# An antibody against the carrier domain of surfactin synthase

How does an antibody grip a small surface that offers two kinds of chemistry side by side? The carrier domain of surfactin synthase subunit 2, from Bacillus subtilis, presents a helix rich in leucine and methionine next to a loop with exposed backbone. One invites nonpolar packing, the other well-aimed hydrogen bonds.

The target sequence: APETALEESLCRIWQKTLGIEAIGIDDNFFDLGGHSLKGMMLIANIQAELEKSVPLKALFEQPTVRQLAAYMEASA

The starting antibody Fv: VH: EVQLVQSGAEVKKPGESLKISCQAFGYTFTNYVIEWIRQMPGQGLEWIGLILFQHSLTNYNENFKGQATLSADKSSSTAYLQWSSLKASDTAMYFCARTDIGYNDDELFEYWGQGTMVTVSS VL: DVVMTQTPLSLPVTPGEPASISCTSGQSLTYKRNKGMLHWYLQKPGQSPKLLIYKISNRASGVPDRFSGSGSGTDFTLKISRVEAEDVGVYFCSQLLLLPQTFGQGTKLEIK

Predicted complex (target, then binder):
């Protein structure tokens, strides 16, 4: 379950990008059906909805909502 | 039917720049990716990079960063590859390919252009 | 970068006989819900590459059922059950699970 507002937002964006209804914040993007092409869409959706730029490589290295949220907060 | 048509062959000298186009015809999906791939004569395939057409968001092969630039013109459904300061070793066939990533989770649709031969010689 | 290694690099085949091409990745390409973005292409002489098999085992539209793909983890195989003259060309595997996209070296299939 999301613990922060950023984690809640990322869960919604993950769900939208992957077309799934339920995700946990520790679920791996690739285990949920993600790959580099959907990752590009995810990054684009993060920019559009949250106005934050996230390098695609960050997703590959931090592939859960919890991990990516932590990355984004540390980089802010 | 979806078709990608690339601009014609080019003969260049070292140090010149290149701009080749890739125009989509047929049906245009809103969420697709244009990839650029090159093939030196008699050799395998090298990925140059991709552009997320709708958002103009790019990702490049690190070997070509600073040389290759990808862009797109949504109104004409055309993607571009620009290459600065050509070398003889950039002689290759350059392909674009379109991948539809938001259409169907169980399918991958991929369409390739016919290729643009670029010859760089003194 | 995910290194893709193909074997053999040259594959002479008698028409009507089976053929098999191996592709090995430097890291696993398969996940729970993700079968992997491991694809096979055929480039016939003088043509652009064309998609044959996507996501390990799915035949692209118009590809005959004598072509099949299989594999998991790091080991993948393309099989042709009965080679025909029209199958001549260079076969490439590729992965697009992670960027940069990477390709195997290619396998040249020839009629002997």

None of these antibodies has been made or assayed, so every structure and binding effect is a prediction. Antibody residues carry HC for heavy chain or LC for light chain, numbered sequentially along each; residues without a prefix are the target's.

## The third loops, around S36 to K38

We begin with LC L99F, in CDR-L3, where the leucine rests against S36 and L56. Computed binding goes down from the start. The phenylalanine adds contacts with L37 and M40 and a backbone hydrogen bond to S36, but HC L57 loses M40 and I43, and LC M37 loses L37. The ring probably gains its contacts by crowding its neighbors.

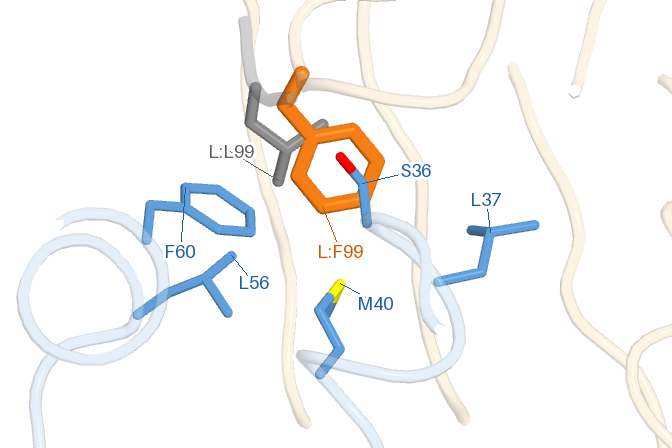
LC L99F near S36, M40 and L56, with the old side chain gray, the new one orange and target residues blue. Each close-up shows one of several predicted models, with close polar atoms joined by dashes; the text goes by what most predictions agree on, which may be fewer bonds.

Round two is LC L96D. This leucine touches L37, and its backbone hydrogen-bonds to S36. The predicted effect is positive, and the design becomes the running best. The backbone bond survives, while both this position and LC M37 let go of L37. The contacts don't explain the gain, though an acid may suit the partial positive charge at the start of the helix.

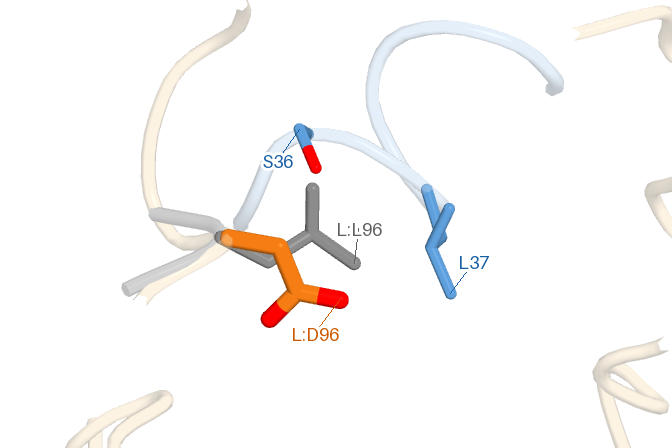
LC L96D beside S36 and L37.

Next comes HC T30P+Y103V. The threonine, in CDR-H1, has no lasting contact, and the tyrosine, in CDR-H3, only grazes K38. Computed binding goes up, so both substitutions join the running best. The proline stays off the target, while the valine's backbone hydrogen-bonds to K38. Either substitution could be helping by shaping its loop.

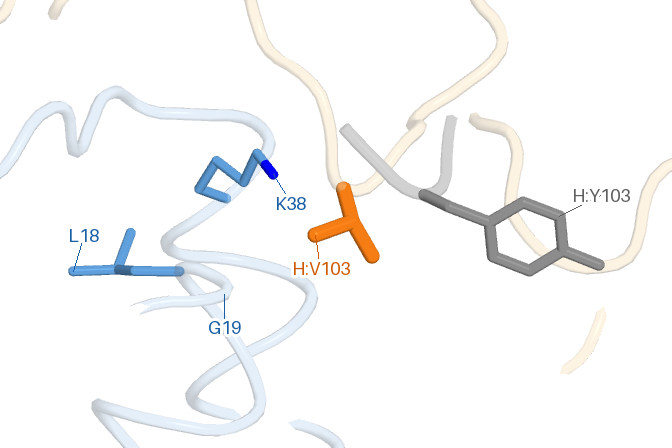
HC Y103V with L18, G19 and K38.

## The methionine patch and the stretch from F30 to H35

Round four combines HC L52I with LC Y31D. The leucine lies on M40 and M41, the tyrosine on F30 and D31. This design is predicted to bind far worse. The isoleucine keeps both methionines, but the aspartate hardly reaches F30, and the backbone bonds from LC R33 to D31 and HC V103 to K38 disappear. An acid near D31 is a plausible culprit, though the pairing leaves that open.

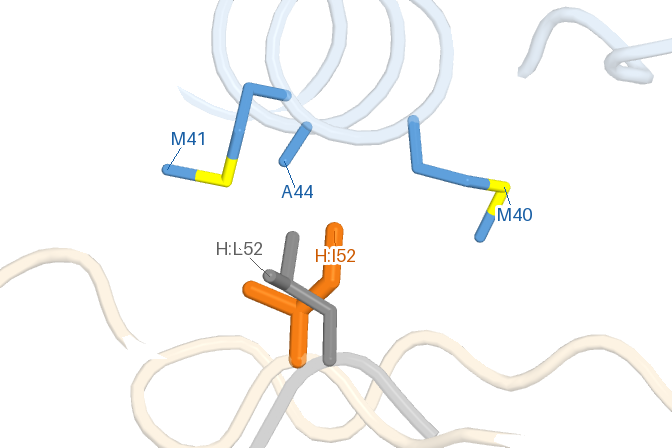
HC L52I against M40, M41 and A44.

Now take LC Y31S+N34L, both in CDR-L1. The tyrosine covers F30 and D31; the asparagine touches G33 and hydrogen-bonds to the G34 backbone. Computed binding goes down. The serine finds the F30 backbone and the leucine meets G33 and H35, but the G34 bond is gone, as is the one from LC R33 to D31. The new contacts apparently cannot replace the old network.

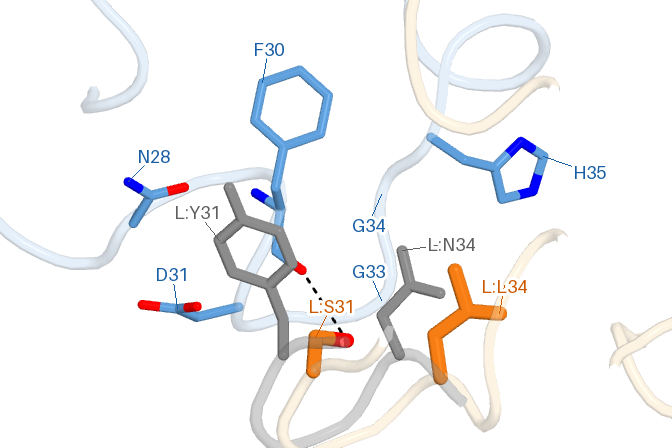
LC Y31S+N34L alongside F30, D31, G33, G34 and H35.

In HC L52M+N104E, we replace the leucine over M40 and M41 and an asparagine that brushes K38. The predicted effect is negative. The methionine extends to A44, yet HC L57 loses M40 and I43, and the glutamate finds no steady partner. The longer side chain may displace its neighbor, although either substitution could carry the cost.

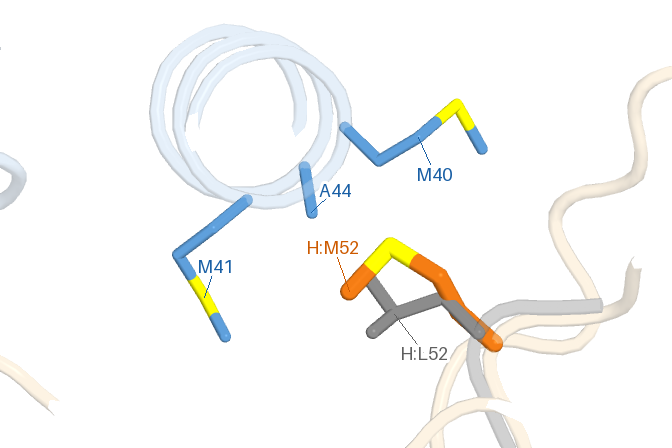
HC L52M with M40, M41 and A44.

Round seven is LC R33Y+D96P. The arginine touches L32 and pairs backbone to backbone with D31; the aspartate's backbone bonds to S36. Computed binding goes down sharply. Proline keeps that bond, and HC D105 gains a salt bridge with K38, but the tyrosine barely reaches D31. Losing the backbone pairing, the acid, or both could be responsible.

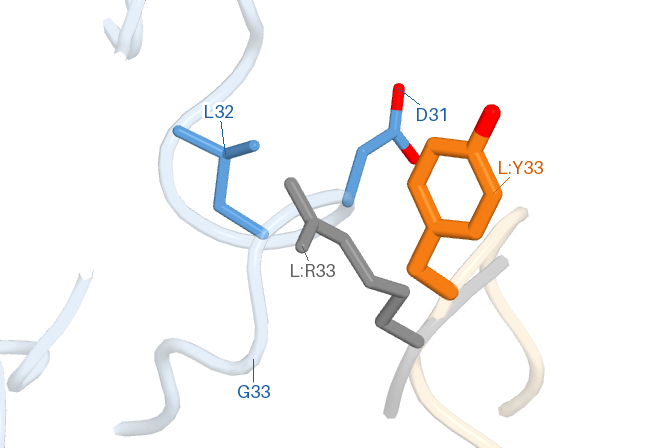
LC R33Y next to D31, L32 and G33.

HC L57F alters a CDR-H2 leucine that spans M40, I43 and A44. The design is predicted to bind worse. The ring holds I43 and A44 and reaches Q47, but leaves M40. That suggests covering the methionine matters more than reaching farther along the helix.

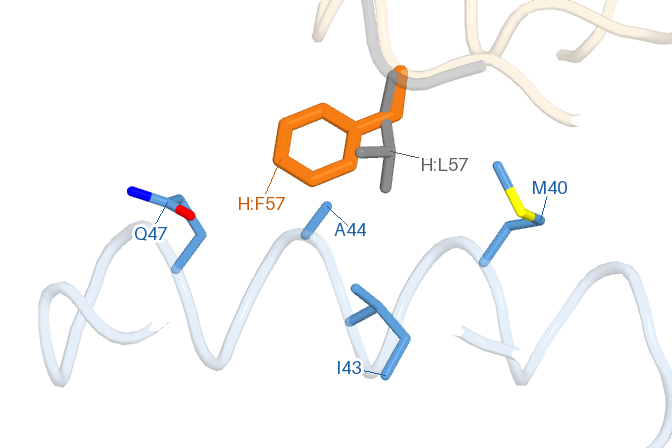
HC L57F among M40, I43, A44 and Q47.

## CDR-H3 and CDR-L3, around H35 and L37

Round nine makes HC D105G. In the running best, this aspartate hydrogen-bonds to H35. The predicted effect is strongly negative. Glycine makes no steady contact, so the likely cost is a lost polar anchor, perhaps compounded by a floppier CDR-H3.

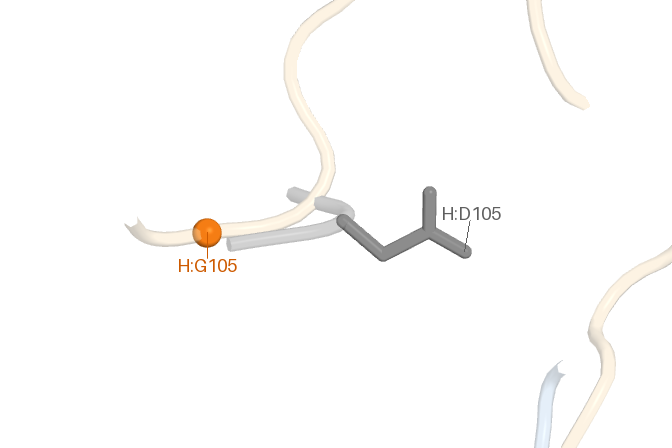
HC D105G, with the old binder laid onto the new pose and no target residue near enough to draw.

HC L108R changes a CDR-H3 leucine with no steady hold on the target. Computed binding goes up, and the arginine enters the running best. It only skims L37, which hardly explains the result. An indirect effect on this acidic loop is one possibility.

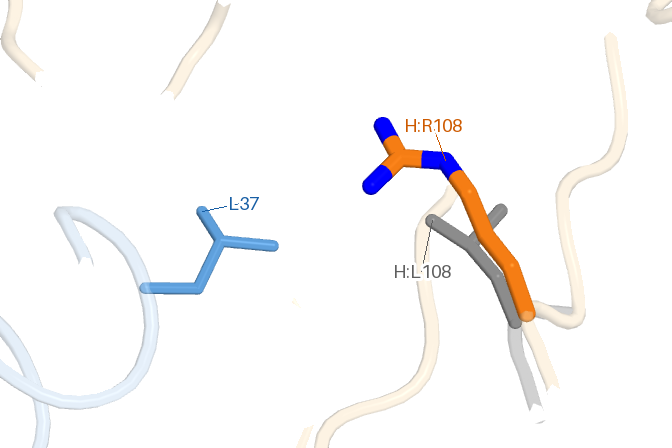
HC L108R near L37.

With LC L99Y, we return to the leucine against S36 and L56. This design is predicted to bind much worse. The tyrosine touches L56 and F60 but leaves S36, while LC L97 and LC L98 both lose F30. As with phenylalanine, an aromatic ring seems too bulky here.

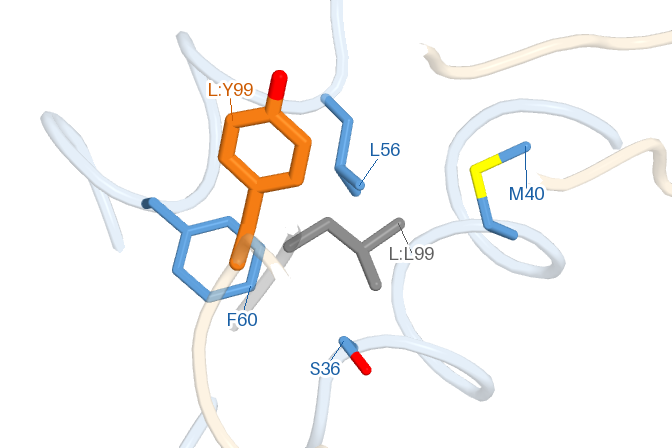
LC L99Y with S36, M40, L56 and F60.

## The heavy chain along the helix

Round twelve is HC N59A, at a CDR-H2 asparagine that leans on M40. The predicted effect is negative. Alanine still touches M40, so the contacts give no clear reason; the smaller side chain may simply cover it less well.

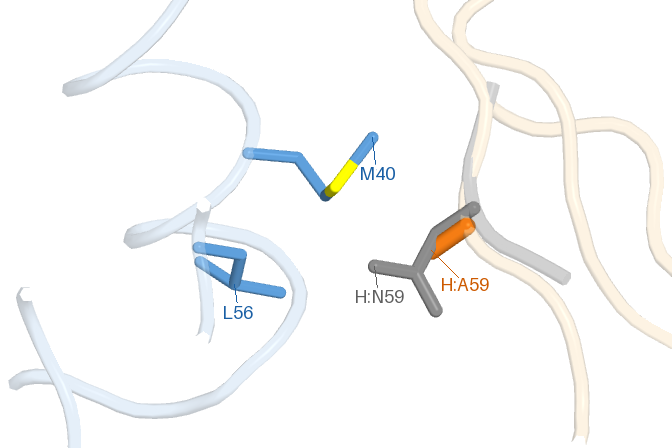
HC N59A near M40 and L56.

Nearby, HC L50F replaces another leucine in contact with M40. Computed binding goes down. The ring adds L37 and L56, but HC L57 and HC N59 lose M40, and HC H55 loses M41. Extra bulk again appears to disrupt packing shared among several residues.

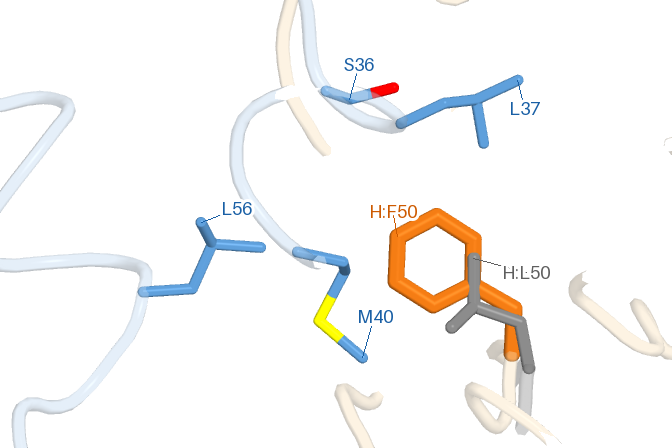
HC L50F among S36, L37, M40 and L56.

HC V103I lengthens the valine whose backbone bonds to K38. Computed binding is essentially unchanged, and valine stays. Isoleucine only grazes K38, without the hydrogen bond, which suggests that this bond alone is not what drove the gain in round three.

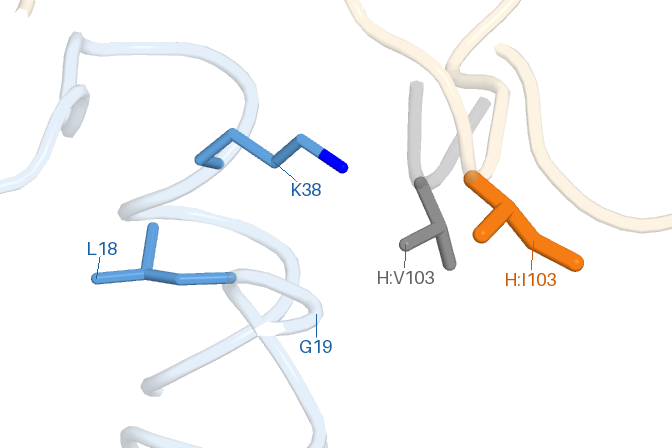
HC V103I beside L18, G19 and K38.

Then comes HC H55G, where the histidine lies across M41 and A44. The design is predicted to bind worse. Glycine touches neither, presumably leaving this edge of the nonpolar patch uncovered.

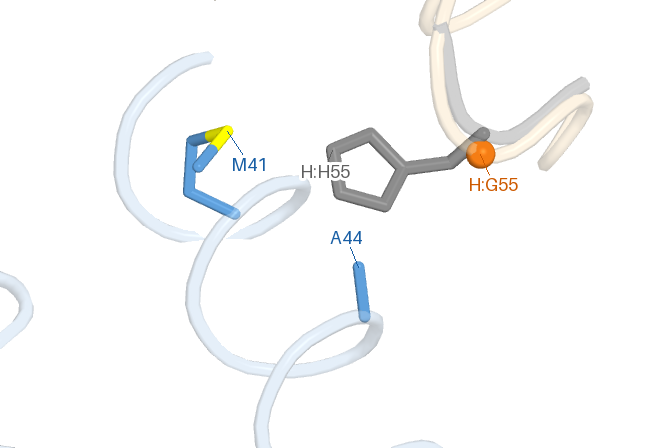
HC H55G next to M41 and A44.

## The light-chain loops and CDR-H2

Round sixteen is LC Y31F+L97K. The tyrosine contacts F30 and D31; the leucine contacts F30 and H35 and pairs with the S36 backbone. The predicted effect is negative. Lysine keeps only the backbone pairing, phenylalanine shifts to G33, and the CDR-L1 hydrogen bonds to D31 and G34 vanish. Uncovering F30 may contribute, but we cannot separate the substitutions.

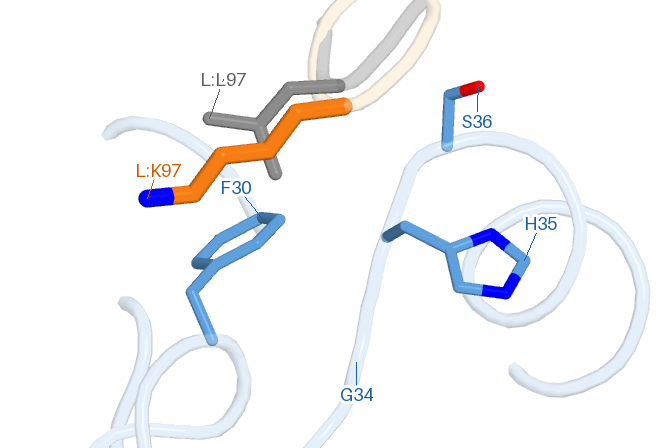
LC L97K with F30, G34, H35 and S36.

Now pair HC L52Y with LC D96R, changing the leucine on M40 and M41 and the aspartate whose backbone bonds to S36. Computed binding goes down steeply. Arginine retains that bond, but tyrosine trades M40 for L37, and HC N31 and HC H55 come off the helix. Crowding, the reversed charge, or both may be at work.

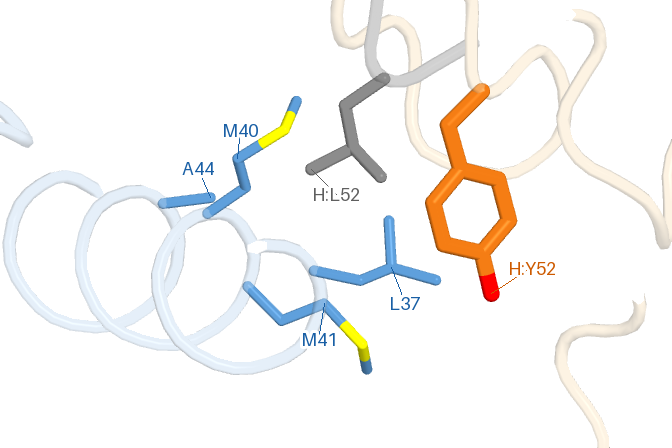
HC L52Y against L37, M40, M41 and A44.

LC R33M replaces the arginine that touches D31 and L32 and pairs with the D31 backbone. The predicted effect is neutral, so arginine stays. Methionine preserves the backbone pairing and the L32 contact, suggesting that the positive charge is dispensable.

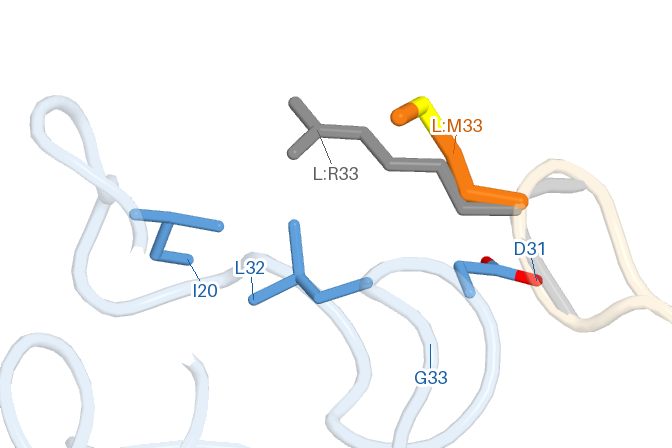
LC R33M near I20, D31, L32 and G33.

## What this surface asks for

The overall best carries HC T30P+Y103V+L108R and LC L96D. It is predicted to bind far better than the start, with a confidently modelled interface.

Its sequence: VH: EVQLVQSGAEVKKPGESLKISCQAFGYTFPNYVIEWIRQMPGQGLEWIGLILFQHSLTNYNENFKGQATLSADKSSSTAYLQWSSLKASDTAMYFCARTDIGVNDDERFEYWGQGTMVTVSS VL: DVVMTQTPLSLPVTPGEPASISCTSGQSLTYKRNKGMLHWYLQKPGQSPKLLIYKISNRASGVPDRFSGSGSGTDFTLKISRVEAEDVGVYFCSQDLLLPQTFGQGTKLEIK

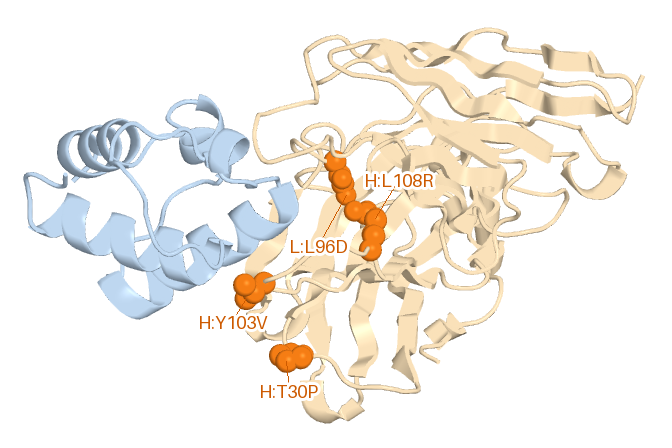
The final complex, with the target pale blue, the binder pale orange and side chains that differ from the start as orange spheres.

On the helix, the predictions favor leucines at HC 50, 52 and 57 around M40, flanked by HC H55 and HC N59, with HC V33, T99 and I101 covering L37. They also favor leucine at LC 99, against S36 and L56.

From F30 to S36, they favor a mix of packing and hydrogen bonds: LC Y31, L97 and L98 on F30, the LC 33 backbone on D31, LC N34 on G34, and HC D105 on H35. At LC 96, aspartate is preferred to leucine. HC 103 accepts valine or isoleucine and LC 33 arginine or methionine, while arginine is favored at HC 108 despite little contact. Preferences at HC 30, HC 52, LC 31, LC 34 and LC 97 are less certain, because those positions change only in pairs.

The predictions argue against aromatic rings at HC 50, HC 57 and LC 99, and against trimming HC H55, N59 or D105. On this target, a side chain that reaches more residues is a poor bargain when it pushes its neighbors off theirs.